Substitutions in a minibinder against the Obg domain of Campylobacter jejuni GTPase Obg

Target, the Obg domain of GTPase Obg from Campylobacter jejuni subsp. jejuni serotype O:2: MFIDSVKITLASGDGGKGAVSFRREKHVPLGGPDGGDGGNGGDIIFVCDNNTHTLVNFKGKRELRAQNGAGGMGRNKNGKKGENLELIVPEGTQVIDAQTNEILLDLTKEGQRELFLKGGKGGLGNTHFKHATNQRPDYAQPGIKGESRLVRLELKLI

Starting minibinder: ESRAVREDKEHARELRKGIRFSEDFLAEGRLLPGDAELTREYLELFQRTLAKVERRLARAAAEAAQ

Here is the predicted structure of the unmutated complex.
Amino acid sequence: MFIDSVKITLASGDGGKGAVSFRREKHVPLGGPDGGDGGNGGDIIFVCDNNTHTLVNFKGKRELRAQNGAGGMGRNKNGKKGENLELIVPEGTQVIDAQTNEILLDLTKEGQRELFLKGGKGGLGNTHFKHATNQRPDYAQPGIKGESRLVRLELKLI
Amino acid sequence: ESRAVREDKEHARELRKGIRFSEDFLAEGRLLPGDAELTREYLELFQRTLAKVERRLARAAAEAAQ
């Protein structure tokens, strides 16, 4: 089956939120902050590969999302970075904004890798907000949401 | 209301909260220099991202009014 045009929503991963957490030790009822940072969301990356000749792997898919970054945890444990989503396309593939018809990327060479949507930044955990007037901060930063874009993938033929 | 608009509205709320808390911490306390620097970097990122999200929301609202 040969497919040379698809319309699809692509989304990078959200950043995880920072943790609000406090050390819990025996006989210490008010431990200081130990919340770790959220992980970054995964990126959307296009990879040009001449072993692929059509866009059939995208047929019927309305949306592809990279993995979100995990939230921060106690004991200063940071959230895991979300896995990148690598989209394998043939040489000659154009990425087009479906709303404006602007060509956003042009994949023309074997091995070409293009960062298309950057994952969201993970938020800082509450360990970063301890200071003289707030020894047990009950705040952590949110993560930044990833980007989402409706695109057409078009393969230029011979 | 589209899913994209709902997600943008939620994102804007989270960003405004992050901005407010970051500003309060920078103004109020004597954070360690490294933490203060990180907090300023995130504040700038939140402000830039919020501006982008708000422009998208304004465009969507204008289109819906037609």

Every structure here is computed, and every statement about binding is a prediction drawn from those models rather than a measurement.

1. E28F, L31F and D35E together reduce predicted binding relative to the starting design, our first reference. In that design, the binder's Glu28 rests against target His131, Leu31 against Phe129 and His131, and Asp35 hydrogen-bonds to His128. The variant has no reliable pose. Two new rings and a longer acid may crowd this patch, but their effects can't be separated, and none is kept.

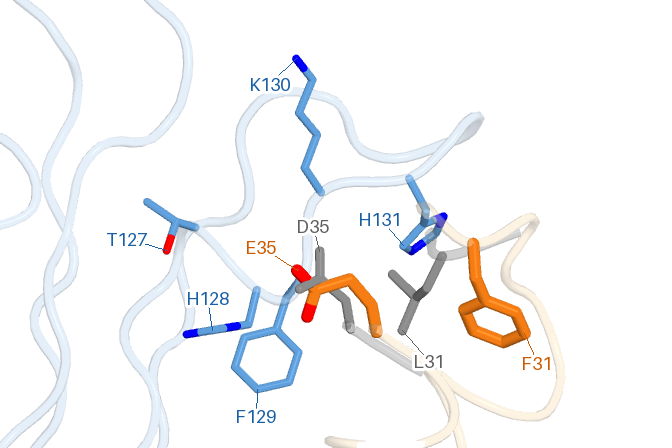
D35E and L31F near target His128, Phe129 and His131, with old side chains in gray, new ones in orange and target residues in blue. The close-ups each come from a single predicted structure, whose polar contacts are dashed; the discussion ignores those that don't recur across predictions.

2. With F25L and Y42D, predicted binding is greatly reduced. The binder's Phe25 normally lies against target Phe129 and His131, while Tyr42 covers Lys121, Gly123, Leu124 and Gln141 and hydrogen-bonds to the Gly122 backbone. No dependable complex emerges for the variant. Both aromatic rings are gone, and a short, charged aspartate is probably a poor substitute for tyrosine's broad face. The reference stays.

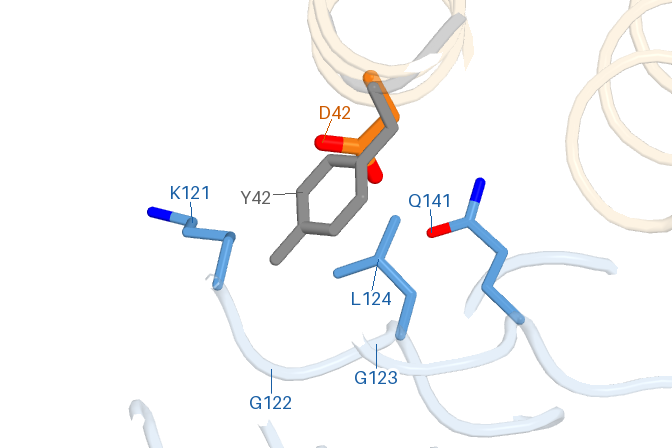
Y42D, overlaid on the reference pose, beside target Lys121, Gly122, Leu124 and Gln141.

3. E14A, F21Y and R30K give greatly improved predicted binding. On the binder's first helix, Ala14 still touches target Pro142 without bringing a charge to that nonpolar ring, and Tyr21 lies against Tyr139 as the phenylalanine did. In the binder's loop, Arg30 only grazed target His131, whereas Lys30 packs against it and hydrogen-bonds to Thr133. That is the most visible gain, though no substitution is tested alone. All three carry forward in the new reference.

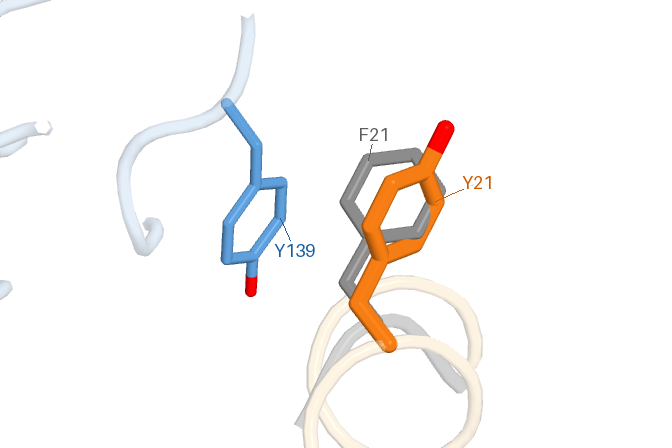
F21Y next to target Tyr139.

4. Combining A14V, E28R and K52R sharply reduces predicted binding. In the reference, binder Ala14 meets target Pro142, Glu28 hydrogen-bonds to His131 and Thr133, and Lys52 just reaches Glu147. The variant cannot be placed with confidence. Arginine reverses the charge at 28 and removes its hydrogen-bond acceptors, while branched valine is less comfortable in a helix than alanine. Either could contribute, and the set is dropped.

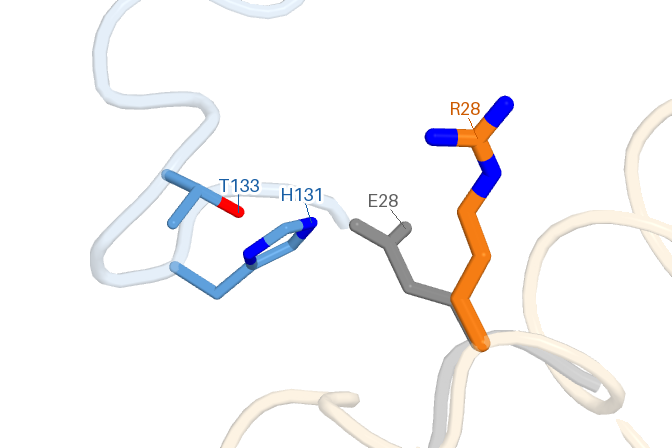
E28R, overlaid on the reference pose, near target His131 and Thr133.

5. T39I, Y42W and F46W also leave predicted binding greatly reduced. All three lie on the binder's second helix. Thr39 has only a marginal contact with target Phe129, but Tyr42 holds the hydrogen bond to the Gly122 backbone, and Phe46 fits against Gln141, Pro142 and Ile144. With no trustworthy pose to inspect, I can only infer that the tryptophans are too bulky or that the tyrosine hydroxyl is missed. Nothing is retained.

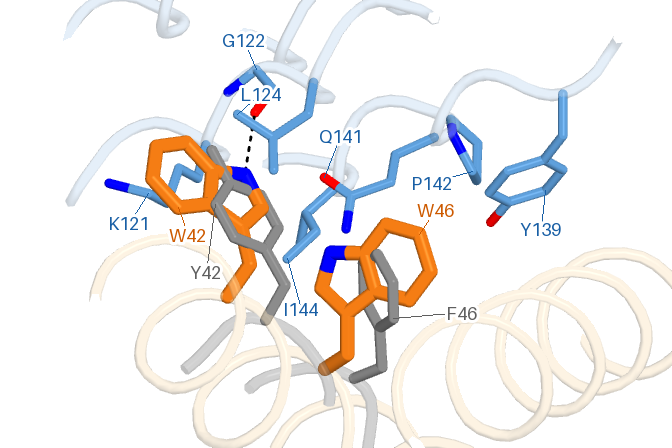
Y42W and F46W by target Gly122, Leu124, Gln141, Pro142 and Ile144.

6. G18A alone improves predicted binding. Gly18, in the binder's first helix, scarcely reaches target Tyr139 and Pro142, whereas the alanine methyl packs against Pro142. A salt bridge also appears between binder Lys52 and target Glu147. The methyl plausibly fills a small gap, and alanine generally stabilizes a helix better than glycine does. This variant becomes the reference.

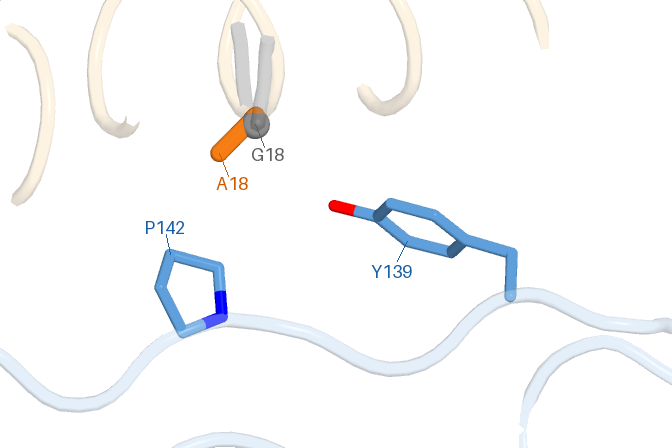
G18A beside target Tyr139 and Pro142.

7. For E7Q, S22A and L45M, predicted binding is strongly reduced. Neutralizing binder Glu7 costs its salt bridge to target Lys145, and Ala22 loses the serine's faint contact with Gln141. Met45 keeps the leucine's contact with target Lys121 but not with Ile144. Binder His11 also comes off Ile144, and Ala14 off Pro142. The losses cluster along one target loop, suggesting a looser fit there, and the reference stands.

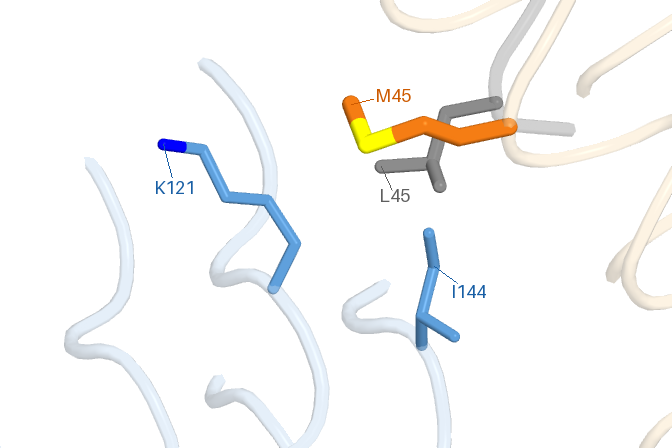
L45M near target Lys121 and Ile144.

8. A18F, L31W and Y42M bring a large reduction in predicted binding. They replace the binder's methyl against target Pro142, its leucine against Phe129, and the tyrosine that bonds to the Gly122 backbone. The modelled placement is unreliable. Positions 18 and 31 gain considerable bulk while 42 loses both ring and hydroxyl, so there are several possible causes. All three are discarded.

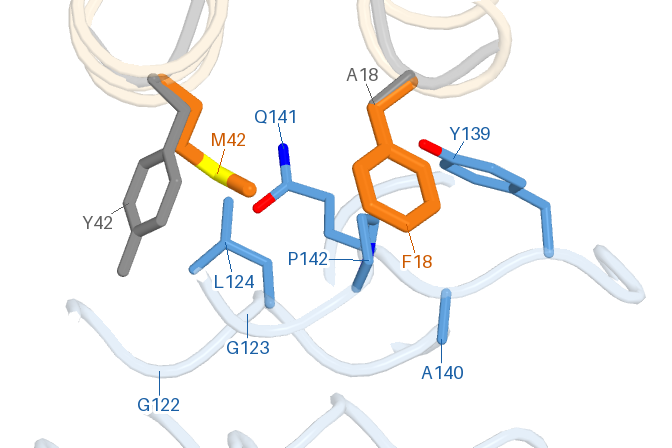
Y42M and A18F, overlaid on the reference pose, near target Gly122, Leu124, Tyr139 and Pro142.

9. A18Y by itself greatly reduces predicted binding. Where binder Ala18 sat against target Pro142, tyrosine leaves no convincing pose. This is a clean test of the position: since adding a methyl helps and adding a ring hurts, the space beside Pro142 is probably very shallow. Alanine stays.

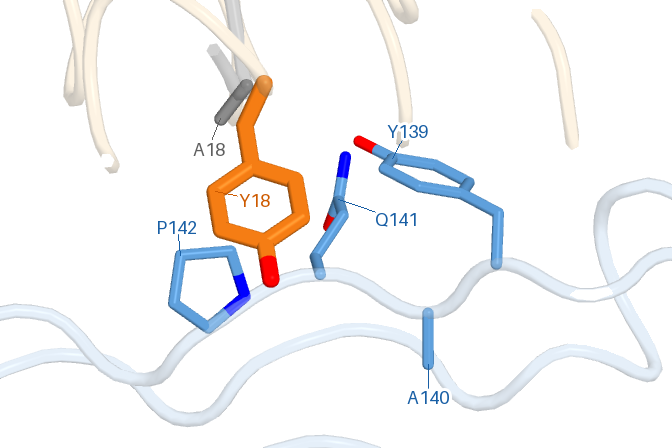
A18Y among target Tyr139, Ala140, Gln141 and Pro142.

10. With H11K, A14Y and E28Q, predicted binding falls far below the reference. Binder His11 had packed against target Ile144 and Lys145 and hydrogen-bonded to the Lys145 backbone, Ala14 had touched Pro142, and Glu28 had bonded to Thr133. The new contacts are too uncertain to read. A positive charge next to target Lys145 and a large ring next to Pro142 are both reasonable suspects. None of these is adopted.

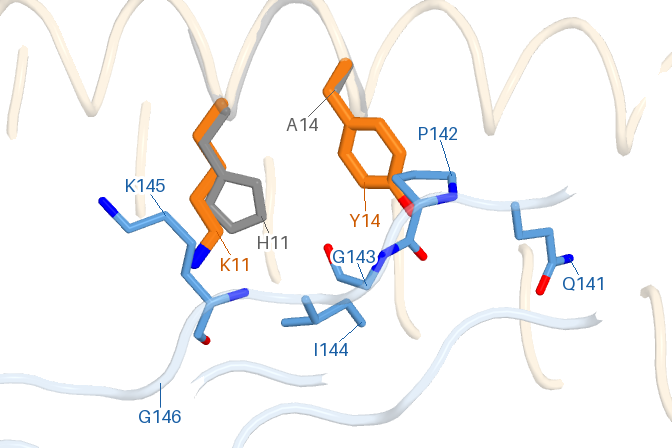
H11K and A14Y, overlaid on the reference pose, along target Pro142, Ile144 and Lys145.

11. The single substitution H11E greatly reduces predicted binding. One might expect an acid to pair with target Lys145, but the binder adopts a different pose, with Glu11 hydrogen-bonding to target His131 and Thr133 and touching Ala132. Those contacts belong to a less favorable arrangement. The histidine's ring packing and backbone hydrogen bond at Lys145 seem to help hold the original one, so the reference is kept.

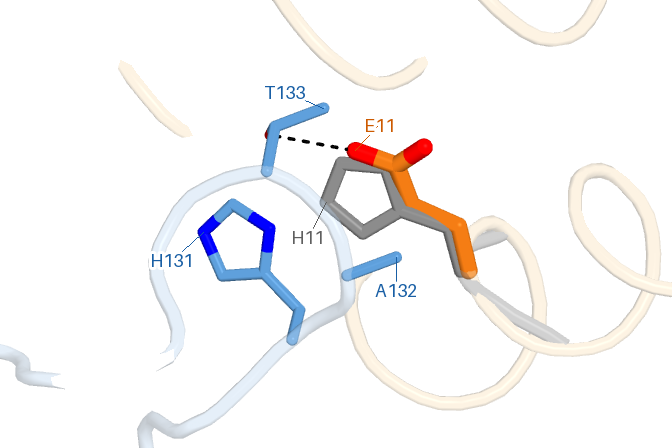
H11E near target His131, Ala132 and Thr133, with the reference overlaid on the variant's pose.

12. Pairing K30R with Y42M leaves predicted binding much reduced, and neither is kept. Binder Lys30, which lies against target His131 and Thr133, reverts to the arginine that made little contact at the start. Methionine at 42 cannot reproduce the tyrosine's flat face or its hydroxyl bond to target Gly122. No pose is well supported. Every replacement of Tyr42 so far has fared badly, though always alongside other substitutions.

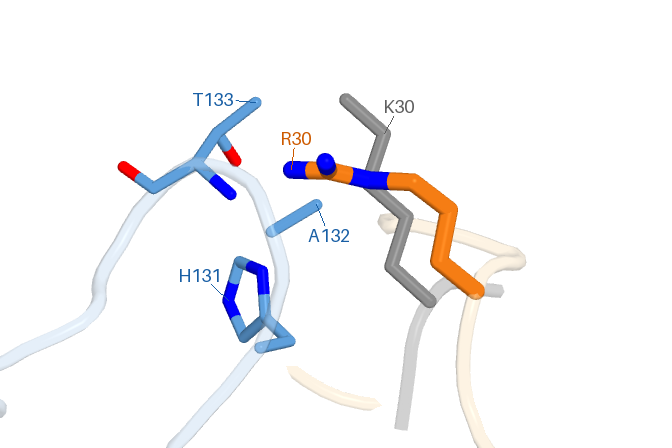
K30R, overlaid on the reference pose, beside target His131, Ala132 and Thr133.

13. F46W on its own greatly reduces predicted binding. Binder Phe46 nestles against target Gln141 and Ile144, and the tryptophan version finds no settled placement. Both side chains are aromatic, so the likely problem is the size or shape of the indole. This substitution could account for variant 5 without help from the other two. Phenylalanine remains.

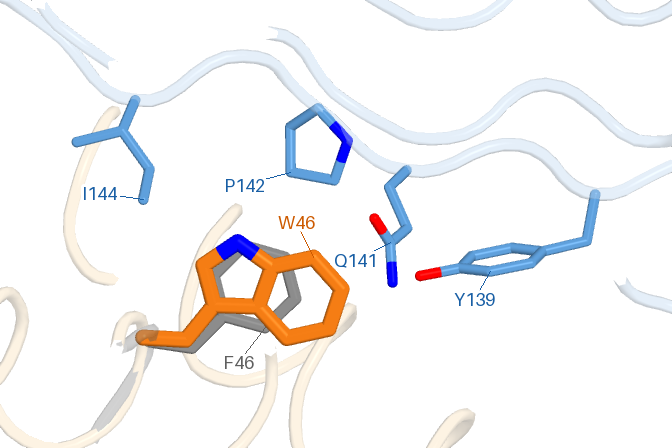
F46W, overlaid on the reference pose, near target Gln141, Pro142 and Ile144.

14. After D35L, predicted binding is essentially unchanged. The binder loses its aspartate hydrogen bond to target His128, which leucine merely brushes. Other contacts shuffle: binder Lys17 gains target Tyr139, Tyr21 gains Phe129, and Phe25 trades Tyr139 for His131, while Lys30 leaves His131 and Leu31 leaves Phe129. The gains may offset the losses, and an acid at 35 appears dispensable. With no clear advantage to leucine, the reference keeps Asp35.

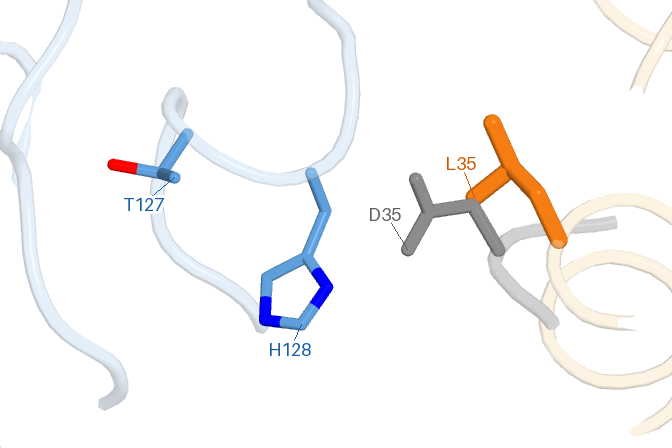
D35L next to target Thr127 and His128.

15. A18Y with D35T greatly reduces predicted binding. The binder gives up its alanine at target Pro142 and its aspartate at His128, and no credible pose results. Because A18Y does comparable damage alone, this says little about threonine at 35. Both are set aside.

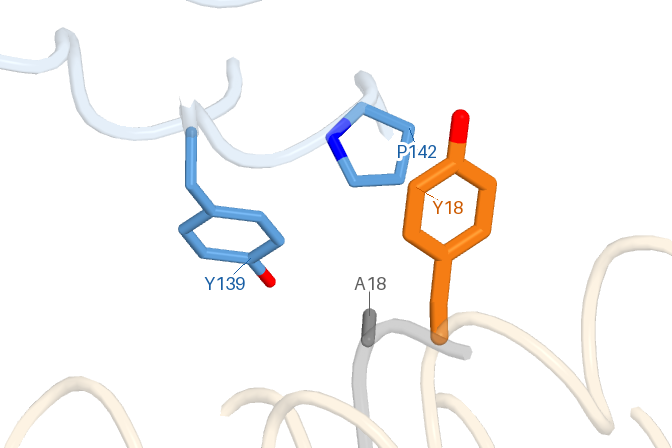
A18Y beside target Tyr139 and Pro142.

16. L45A reduces predicted binding. Leu45, on the binder's second helix, spans target Lys121 and Ile144, and alanine hardly reaches either. Binder Thr49 picks up Ile144 and Tyr42 packs against Gly122, but Ala14 loses Pro142. The neighbors apparently cannot make up for the missing hydrophobic surface, so leucine is retained.

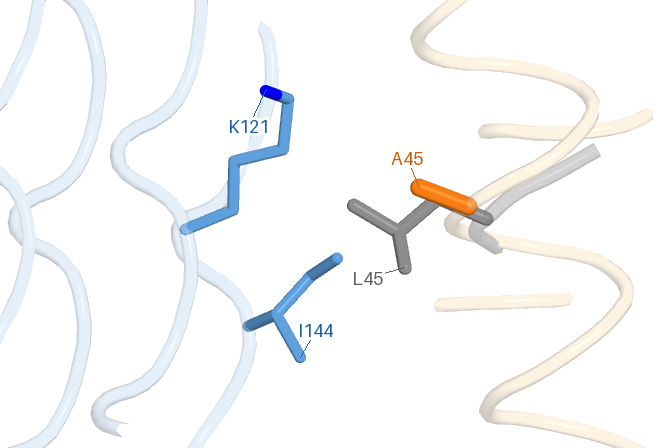
L45A between target Lys121 and Ile144.

17. Predicted binding is greatly reduced by A18R with D35N. The reference contacts at stake are again binder Ala18 with target Pro142 and Asp35 with His128, and the variant's pose is too uncertain to interpret. A long, charged arginine in the apparently shallow space at 18 is the likelier cause, since asparagine is about the size of aspartate. The reference stays as it is.

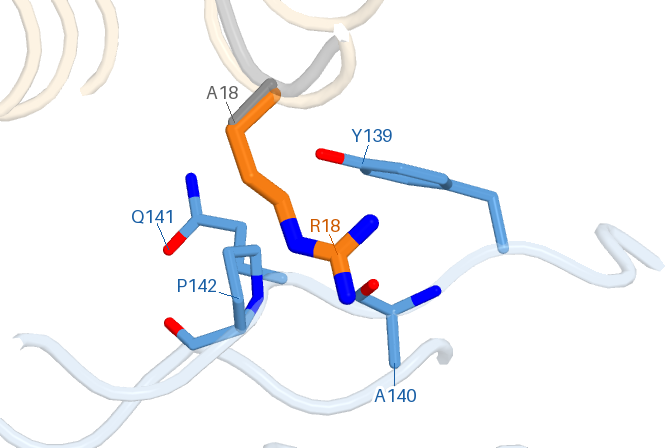
A18R, overlaid on the reference pose, near target Tyr139, Gln141 and Pro142.

18. H11Y with D35N improves predicted binding. Binder Tyr11 preserves the packing and backbone hydrogen bond at target Lys145, and although it leaves Ile144, binder Thr49 now contacts that residue. Asn35 keeps the His128 contacts and adds a hydrogen bond to its backbone, as an amide can donate as well as accept. The binder loses the Ala14 contact with Pro142 and the Lys52 salt bridge to Glu147. Credit can't be divided between the substitutions, and both enter the new reference. The result also points to Arg18 as the trouble in variant 17.

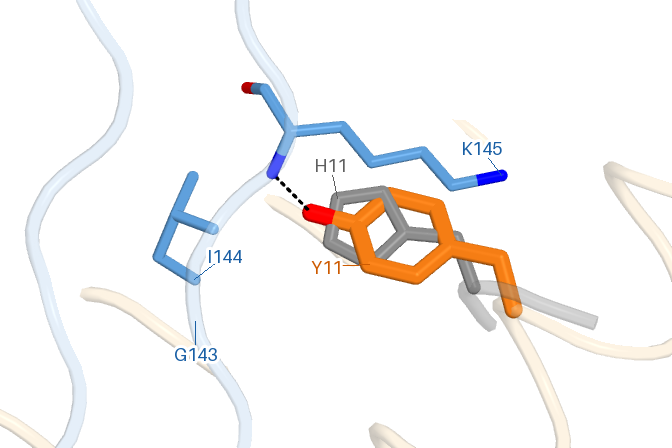
H11Y alongside target Gly143, Ile144 and Lys145.

19. A18L, F25Y and L31F together greatly reduce predicted binding. In the reference, binder Ala18 touches target Pro142, Phe25 lies against Phe129 and Tyr139, and Leu31 also meets Phe129. Each replacement is larger, and no reliable complex is found. Leucine fits the pattern of excess bulk at 18, which leaves the other two hard to judge. None carries forward.

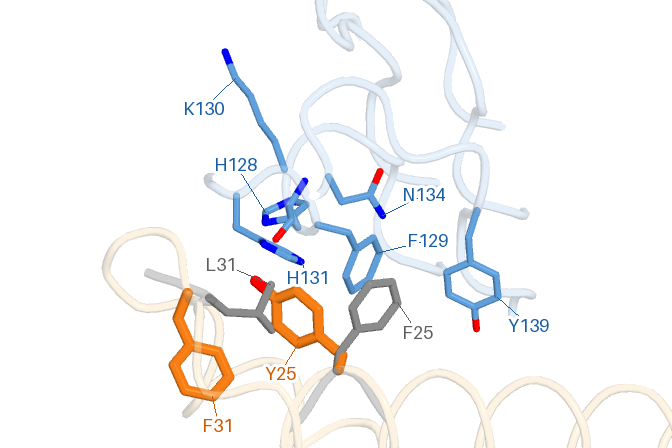
F25Y and L31F, overlaid on the reference pose, around target Phe129, His131 and Tyr139.

The best design overall is variant 18, which carries H11Y, E14A, G18A, F21Y, R30K and D35N. Its interface is confidently modelled, and its predicted binding is greatly improved over the start.

Final minibinder: ESRAVREDKEYARALRKAIRYSEDFLAEGKLLPGNAELTREYLELFQRTLAKVERRLARAAAEAAQ

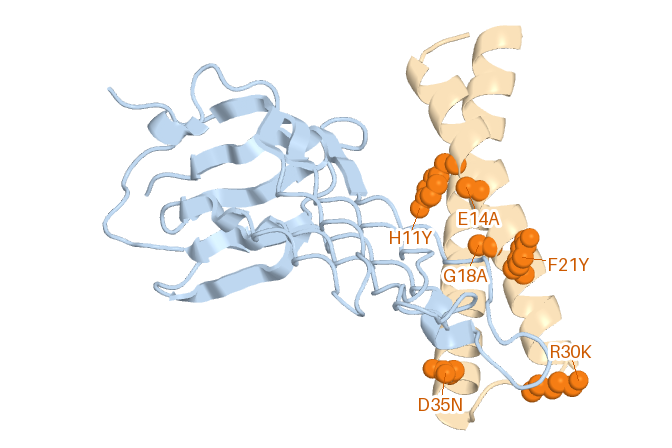
The final complex, with the target in pale blue, the binder in pale orange and side chains that differ from the start as orange spheres.

For this target, the predictions favor closely fitted hydrophobic packing supported by hydrogen bonds to the target backbone. On the binder's second helix, that means Tyr42 reaching target Gly122, Leu45 spanning Lys121 and Ile144, and Phe46 against Gln141, Pro142 and Ile144. Binder Leu38 and Thr49 extend this surface, though neither was varied.

On the binder's first helix, the models prefer alanine at 18 beside target Pro142, and a ring that can hydrogen-bond to the Lys145 backbone at 11. The best design also has a small residue at 14, aromatics at 21 and 25 by target Tyr139, and Leu31 joining Phe25 against Phe129. Around target His128, His131 and Thr133, it uses polar side chains: Glu28, Lys30 and Asn35. These preferences mostly rest on combined substitutions, and position 35 also tolerates leucine.

The clearest things the predictions disfavor are bulk at binder position 18, tryptophan at 46, glutamate at 11 and trimming Leu45 to alanine. Replacing Tyr42 or Glu28, or enlarging Leu31, also looks risky, although none of those was tested alone.